# A nanobody against the helices and strands of TRAP

The surface covered by this nanobody ran from a helical stretch of the target across to its neighbouring strands, with hydrophobic side chains lying among polar and charged ones. That target was the signal transduction protein TRAP from Mammaliicoccus, possibly a single domain of it.

Target sequence: MIIVNAKFEVQDDFIYEYEELVKDLVRDSKQESGNVAYSHFKSTEDENVYLMYEIWEDEQAIASHNNSEHFKYFSSQVKEILNGPLDIKVSQTV

Starting nanobody: EVQLVESGGGLVQPGGSLRLSCAASGFSISLYYMGWFRQAPGQEREFVAWIDPFGIGTYYSDSAKGRFTISRDNAKNTVYLQMNSLKPEDTGVYFCAKSSSSSYDADDMDSWGQGTQVTVSS

Computed backbone of the complex, before any changes:
Amino acid sequence: MIIVNAKFEVQDDFIYEYEELVKDLVRDSKQESGNVAYSHFKSTEDENVYLMYEIWEDEQAIASHNNSEHFKYFSSQVKEILNGPLDIKVSQTV
Amino acid sequence: EVQLVESGGGLVQPGGSLRLSCAASGFSISLYYMGWFRQAPGQEREFVAWIDPFGIGTYYSDSAKGRFTISRDNAKNTVYLQMNSLKPEDTGVYFCAKSSSSSYDADDMDSWGQGTQVTVSS
Repeated sequence: MIIVNAKFEVQDDFIYEYEELVKDLVRDSKQESGNVAYSHFKSTEDENVYLMYEIWEDEQAIASHNNSEHFKYFSSQVKEILNGPLDIKVSQTV
Repeated sequence: EVQLVESGGGLVQPGGSLRLSCAASGFSISLYYMGWFRQAPGQEREFVAWIDPFGIGTYYSDSAKGRFTISRDNAKNTVYLQMNSLKPEDTGVYFCAKSSSSSYDADDMDSWGQGTQVTVSS
């Protein structure tokens, strides 16, 4: 299994827009056949910081997710509203 | 085995454009940060462009900003560098690199390609 932790820092003016965008992403990503988990969290310490926690069966499942229309749409929209670079960690289970 | 194979280099006039390709094998680019570095004669490799595993975050050196675009095609397991408005100062060998971290320090790269020559000259 592959674990993905992606940390998003959003521009303060775009918090509402971001939270609406990510709802659709989460809903659709959970329906992908290779998805084990897809959860989105808001930091209790910083109003503009979020974590996406994902578990995928294998590399093919991630490749399919990255090519999906829902992920491509999210990616195209979120680029303009981030307040810094993404911090993405990808781990494999033994 | 992990391999990175660059292509698309060549001779071009100032103001011209080139698109470099980096074909990856032995691993999925979907899992890694991918980037481009370049090396002019007598100089160390310098950072040019970097893209995160999602394709959302792209990072550029000051000299590349506004002229170069890094992108990825997961279906072809390939990373690209579109270079526009080329200048003689862009001349050098361009290397593709792979990393497990967000660092774009040359010393932190997991793997390198063999390089492709770009020459910008009248």

Every structure, and every verdict on whether binding rose, fell or held, was computed rather than measured. Numbering ran sequentially along each chain, without an antibody scheme. Each design made replacements in the best binder so far, the baseline.

## CDR2 and the hydrophobic patch

We began with serine in place of Gly55, a CDR2 residue that only grazed target Lys79. What we got was no real shift in predicted binding, so the baseline stood. Serine grazed the same lysine, while binder Leu31 lost target Ile2.

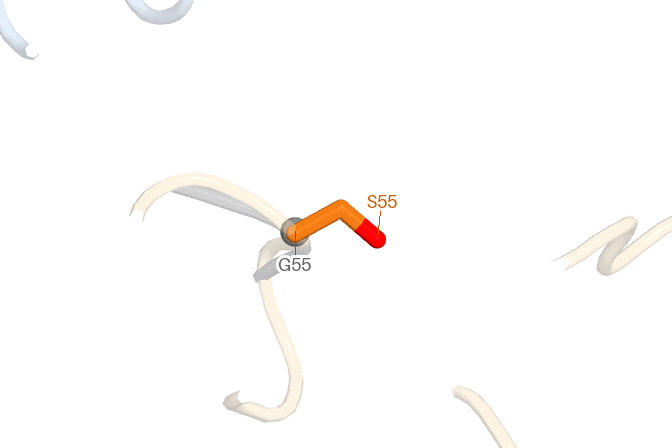
Serine (orange) in place of Gly55 (gray), with no target residue, blue in other views, near enough to draw. Here and below, any dashes link polar atoms that lie close in one sampled model; some don't hold up in repeat predictions, and the text doesn't count them.

Next came serine in place of Phe54, which lay against target Val4, Ala6, Phe71 and Ile88, and tryptophan in place of Tyr104, a CDR3 residue without a steady partner. The pair was predicted to make a better binder and became the baseline. Ser54 only brushed the target and Trp104 found no lasting contact, but binder Ile56 gained target Phe71. Removing the bulky ring may have let CDR2 settle, though neither replacement was tested alone here.

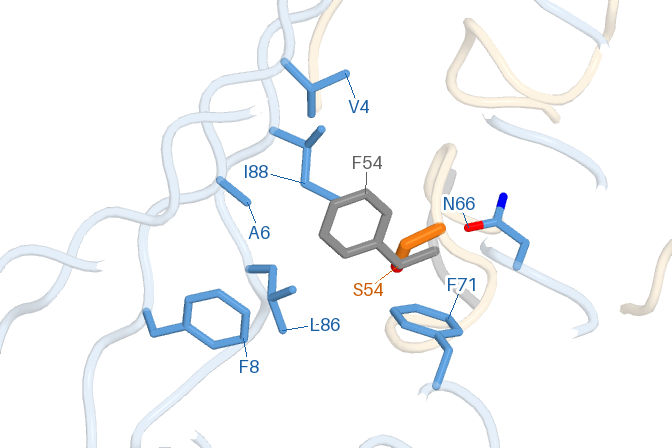
Serine in place of Phe54, with target Val4, Ala6, Phe71 and Ile88.

Then came isoleucine in place of Pro53, which rested on target Ile88 and Val90, and arginine in place of the unengaged Trp104. The binder ended up with worse predicted binding. Ile53 kept both partners and Arg104 found none, while binder Leu31 lost target Val90. Proline's rigidity may have helped shape the loop.

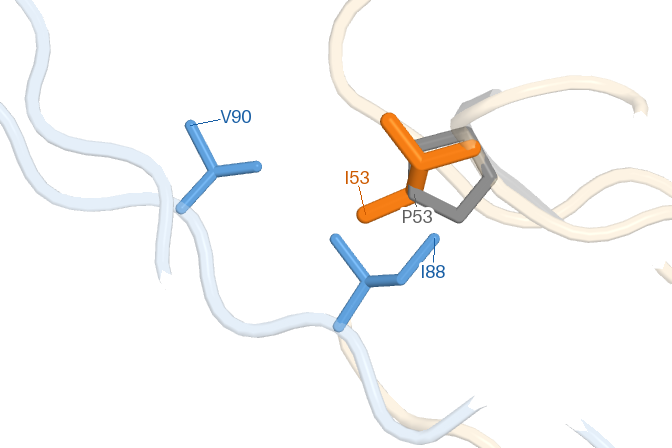
Isoleucine in place of Pro53, beside target Ile88 and Val90.

## The rims of the site

One design combined leucine in place of Ser30, which skimmed target Ile62 and Asn66 from CDR1, with proline in place of Ser102, which had no steady contact in CDR3. Its modelled grip was tighter, and both replacements were carried forward. Leu30 packed against target Glu59, Ile62 and Ala63, and Pro102 brushed target Leu86, Asp87 and Lys89. Binder Tyr59 picked up target Pro85, although binder Ser28 and Leu31 each lost a contact. Covering the helix with leucine, stiffening CDR3, or both could have helped.

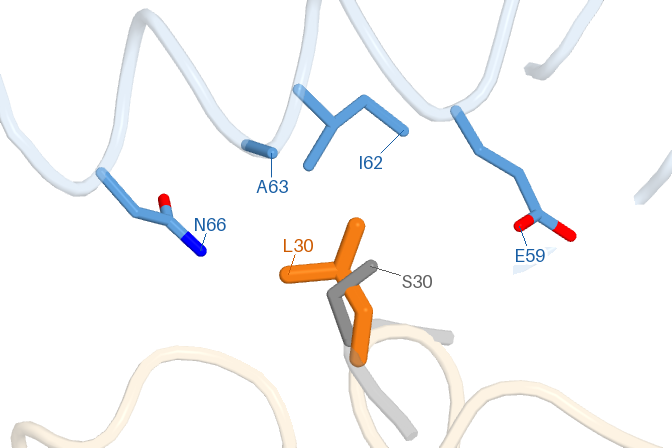
Leucine in place of Ser30, with target Glu59, Ile62, Ala63 and Asn66.

Threonine in place of Ser28, which grazed target Glu59, came with aspartate in place of Tyr59, which leaned on target Pro85. The result was a decline in predicted binding. Thr28 behaved like serine, but Asp59 held nothing, and binder Tyr33 lost its hydrogen bond to target Leu86. Aromatic rings stack well on proline, so the missing ring was the likelier cause.

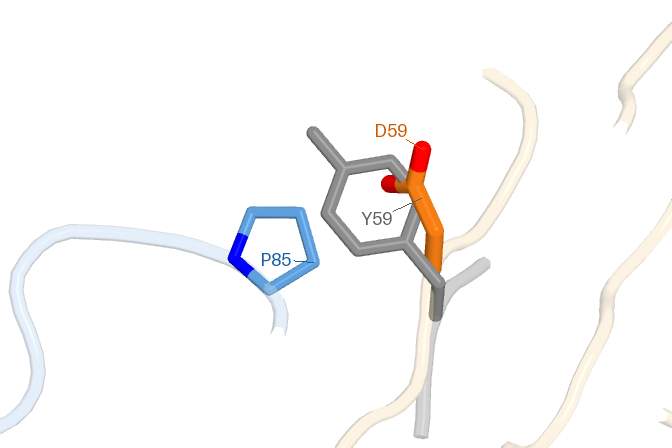
Aspartate in place of Tyr59, beside target Pro85.

## The strand around target Ile88

Now consider isoleucine in place of Asp52, a CDR2 residue packed against target Ile88. Against the baseline, this was predicted to leave a far poorer binder. No reliable docking emerged, so contacts could not explain it. Perhaps aspartate's polar group supported the loop, or the branched replacement did not fit.

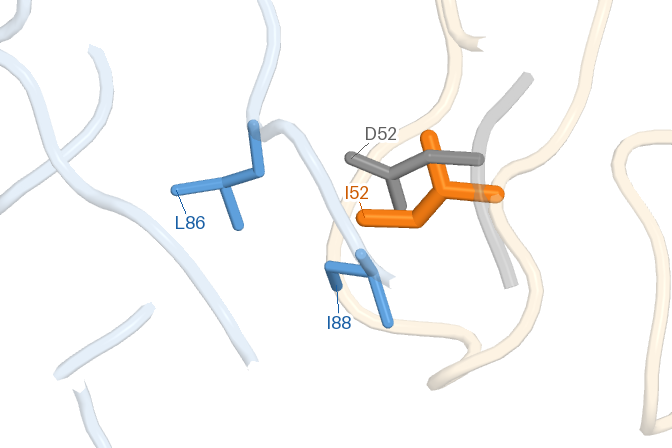
Isoleucine in place of Asp52, with target Leu86 and Ile88.

Binder Tyr33, in CDR1, hydrogen-bonded to the backbone of target Leu86 and Ile88, and binder Pro102 brushed the same stretch. With phenylalanine in place of Tyr33 and alanine in place of Pro102, the nanobody ended up binding worse in the prediction. Phe33 rested on Ile88 without either bond, Ala102 had no steady contact, and binder Tyr59 lost target Pro85. The absent hydroxyl plausibly contributed.

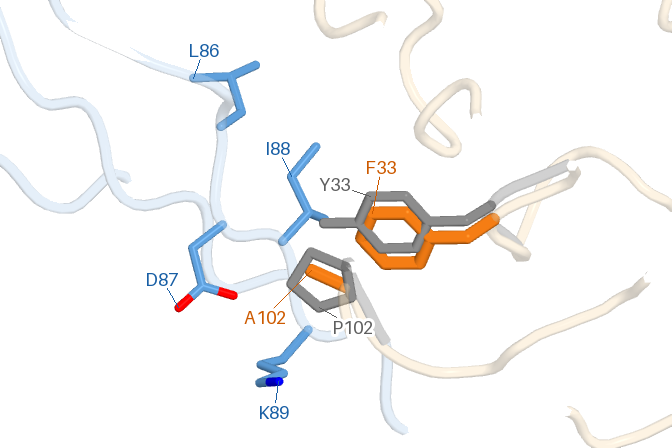
Phenylalanine in place of Tyr33 and alanine in place of Pro102, along target Leu86 to Lys89.

## The helices and the flanking loops

Tyrosine in place of Leu30 altered the residue covering target Glu59, Ile62 and Ala63, while serine in place of Ile56 altered the one against target Phe71, Ser75, Val78 and Leu86. The computed grip was much looser. The binder could not be placed with confidence. Crowding at one helix and lost hydrophobic cover at the other patch were both possible.

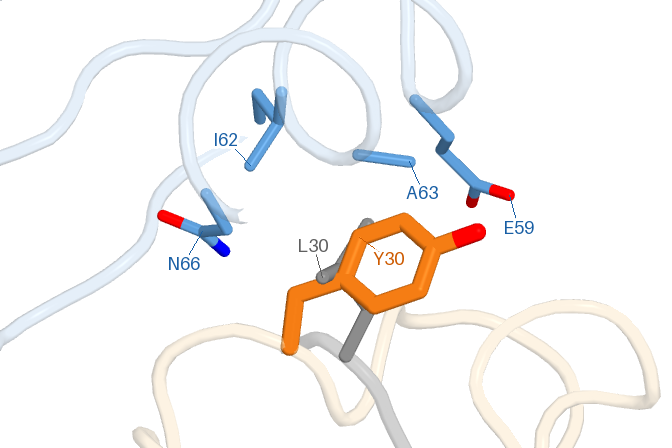
Tyrosine in place of Leu30, with target Glu59, Ile62, Ala63 and Asn66.

Phenylalanine in place of the backbone-bonding Tyr33 returned, now with glycine in place of Ser101, which lightly touched target Lys89. What followed was a steep decline in predicted binding. No trustworthy arrangement was found. A floppier CDR3 might have compounded the loss of the hydroxyl.

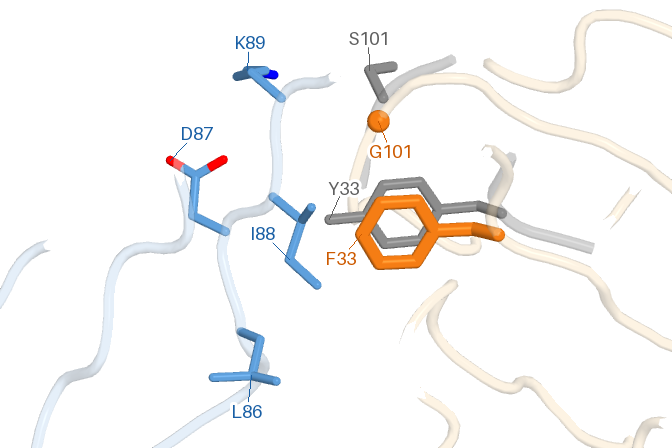
Phenylalanine in place of Tyr33 and glycine in place of Ser101, along target Leu86 to Lys89.

Within CDR1 came valine in place of Ser28, which skimmed target Glu59, and threonine in place of Leu31, which lay on target Glu59 and Val90. Together they were predicted to make a much poorer binder. Its position was too uncertain to read contacts, but threonine may have been too short and polar to stand in for leucine.

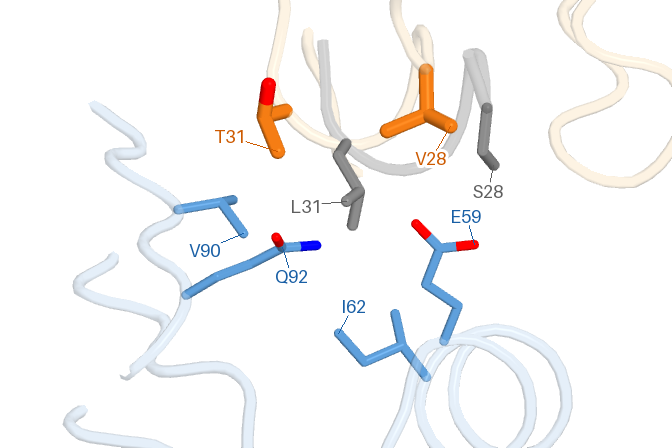
Threonine in place of Leu31 and valine in place of Ser28, near target Glu59, Ile62, Val90 and Gln92.

Tyrosine in place of Trp104, which by now grazed target Pro85, restored the starting residue. The binder ended up with better predicted binding and became the baseline. Tyr104 made no steady contact, yet binder Leu31 gained target Ile2 and binder Pro53 gained target Val90. The effect was presumably indirect, and it suggested that Ser54 had driven the earlier paired gain.

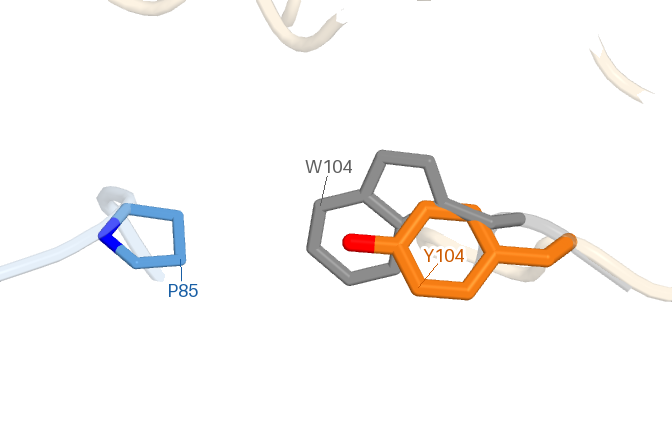
Tyrosine in place of Trp104, near target Pro85.

## Around target Phe71

Isoleucine in place of Leu30, then on target Ile62 and Ala63, came with glycine in place of Ser54, which brushed target Asn66, Phe71, Leu86 and Ile88. The modelled grip was looser. Ile30 kept both partners, but Gly54 no longer reached Leu86, and binder Ile56 lost target Phe74 and Val78. Glycine may have made CDR2 too mobile.

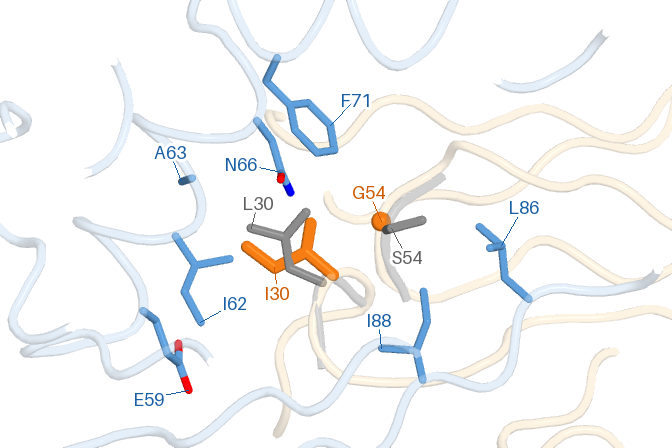
Isoleucine in place of Leu30 and glycine in place of Ser54, with target Ile62, Ala63, Phe71 and Ile88.

Binder Ile56 nestled among target Phe71, Phe74, Ser75, Val78 and Leu86, and binder Tyr59 covered target Pro85. Introducing leucine in place of Ile56 and phenylalanine in place of Tyr59 brought a large drop in predicted binding. Leu56 kept only Phe71 and Ser75, Phe59 held nothing steadily, and CDR1 contacts shifted. Hydrophobicity alone was apparently insufficient, and isoleucine's shape, tyrosine's hydroxyl or both seemed to matter.

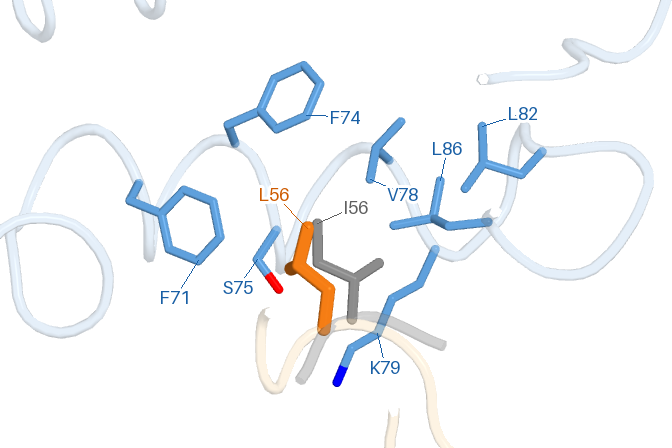
Leucine in place of Ile56, among target Phe71, Phe74, Ser75, Val78 and Leu86.

Asparagine in place of the lightly touching Ser54 was paired with arginine in place of Tyr59, the partner of target Pro85. Against the baseline, the prediction was a far poorer binder. Asn54 packed against target Phe71 and Ile88, but Arg59 merely grazed Pro85 and binder Pro53 lost target Val90. Losing the ring, or crowding CDR2, could have been responsible.

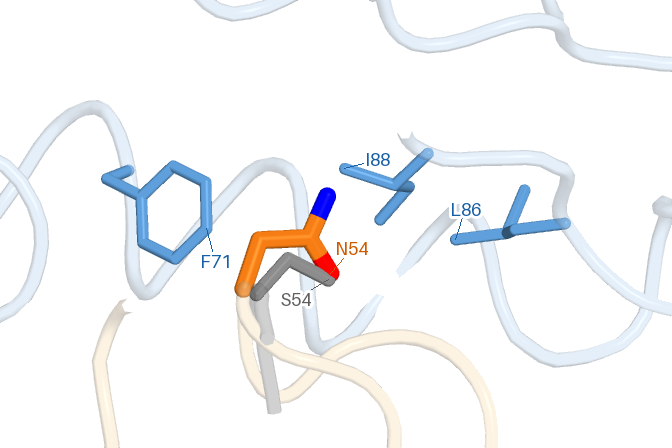
Asparagine in place of Ser54, with target Phe71, Leu86 and Ile88.

## The target's exposed backbone

Phenylalanine in place of Tyr33, the partner of the target's Leu86 and Ile88 backbone, next joined glutamate in place of Pro53, which sat on target Ile88 and Val90. The expected grip was far looser. No convincing complex formed in the model. A charge against hydrophobic side chains probably added to the cost of removing the hydroxyl.

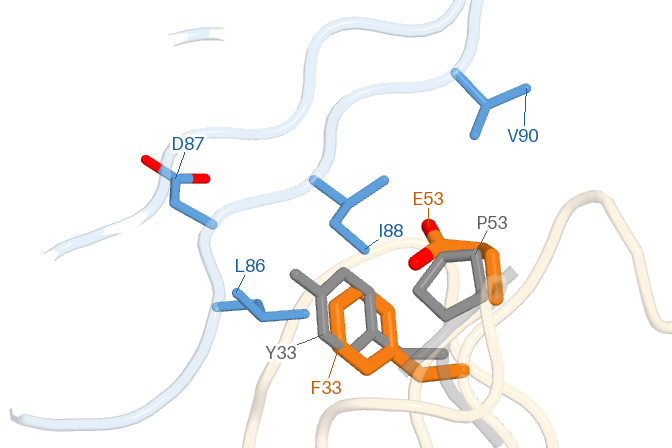
Glutamate in place of Pro53 and phenylalanine in place of Tyr33, with target Leu86, Ile88 and Val90.

Isoleucine in place of Tyr33 changed that hydrogen-bonding residue alone. What we got was a sharp decline in predicted binding. Ile33 made no lasting contact, though binder Leu31 gained target Gln92. This isolated tyrosine's importance, which likely lay in its reach and polar tip.

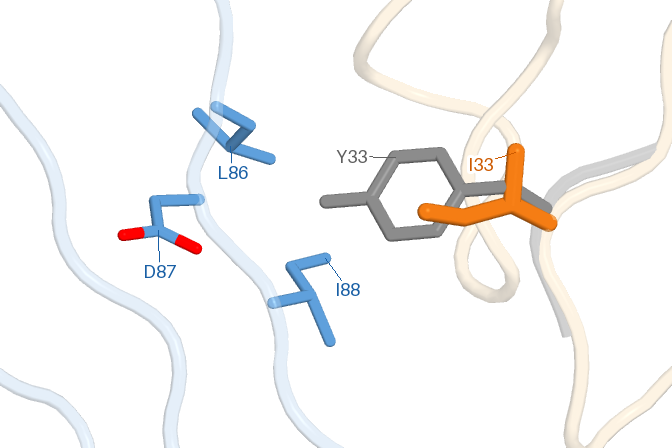
Isoleucine in place of Tyr33, beside target Leu86, Asp87 and Ile88.

Lysine in place of Leu30, which covered target Ile62 and Ala63, accompanied tryptophan in place of the backbone-bonded Tyr33. The pair was predicted to leave a much poorer binder. Without a dependable pose, charge on the helix and excess bulk at the strand both remained suspects.

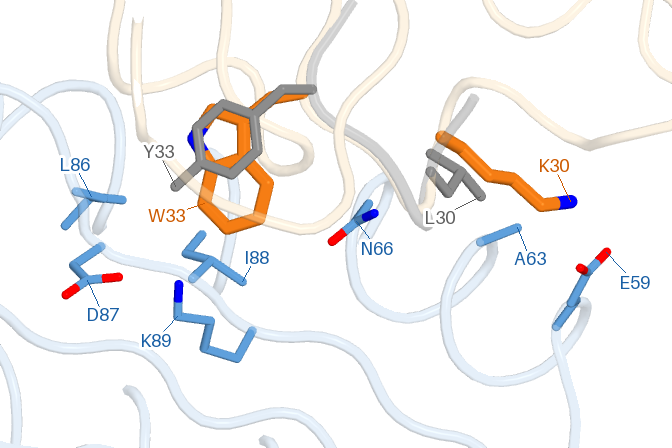
Tryptophan in place of Tyr33 and lysine in place of Leu30, near target Glu59, Ala63, Leu86 and Ile88.

Histidine in place of Tyr33, again at the target backbone, came with leucine in place of Ser54, which skimmed the patch around target Phe71. The binder ended up with worse computed binding. His33 kept the bond to target Ile88 but not Leu86, and Leu54 packed against Ile88. Binder Ile56 traded target Phe74 and Ser75 for Phe8, and binder Leu31 lost target Glu59. Histidine seemed a partial substitute, while leucine may have displaced CDR2.

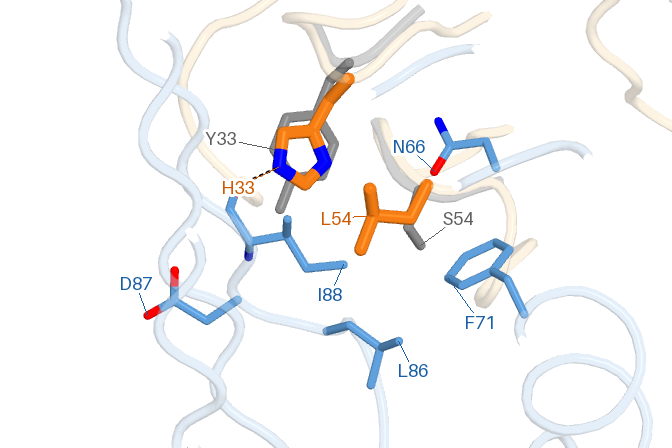
Leucine in place of Ser54 and histidine in place of Tyr33, with target Phe71, Leu86 and Ile88.

## The whole interface

The best design carried leucine in place of Ser30, serine in place of Phe54 and proline in place of Ser102, with Tyr104 restored. It was predicted to bind far better than the start, with moderate confidence in the modelled interface.

Final sequence: EVQLVESGGGLVQPGGSLRLSCAASGFSILLYYMGWFRQAPGQEREFVAWIDPSGIGTYYSDSAKGRFTISRDNAKNTVYLQMNSLKPEDTGVYFCAKSSSPSYDADDMDSWGQGTQVTVSS

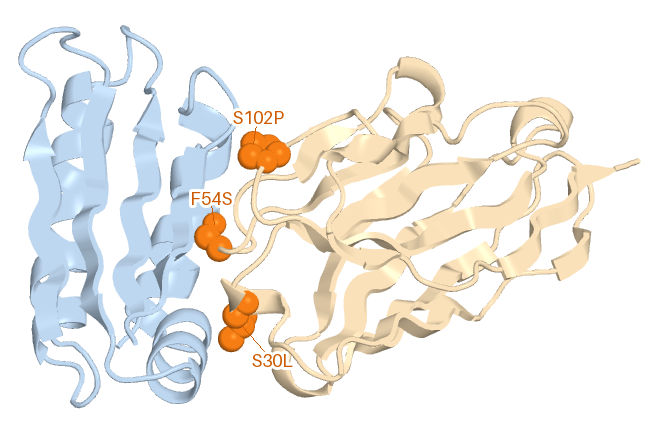
The final complex, with the target pale blue, the binder pale orange and side chains differing from the start as orange spheres.

So what did this target want? The predictions favored a binder with Tyr33 bonding to the backbone of target Leu86 and Ile88, and Asp52 and Pro53 seated on that strand. They favored aliphatic side chains on either side: Leu30 on target Ile62 and Ala63, Leu31 on target Ile2, Glu59 and Val90, and Ile56 in the patch around target Phe71. Binder Tyr59 on target Pro85, a small Ser54, and Pro102 and Tyr104 in CDR3 completed the picture, though many of these preferences rested on paired replacements.

The predictions argued against replacing Tyr33, against isoleucine at binder position 52 and against tryptophan at 104. More tentatively, they disfavored charges at 30, 53 or 59, bulk or glycine at 54, and small polar residues at 31 or 56. Even chemically modest replacements at 56 and 59, made together, were poorly tolerated.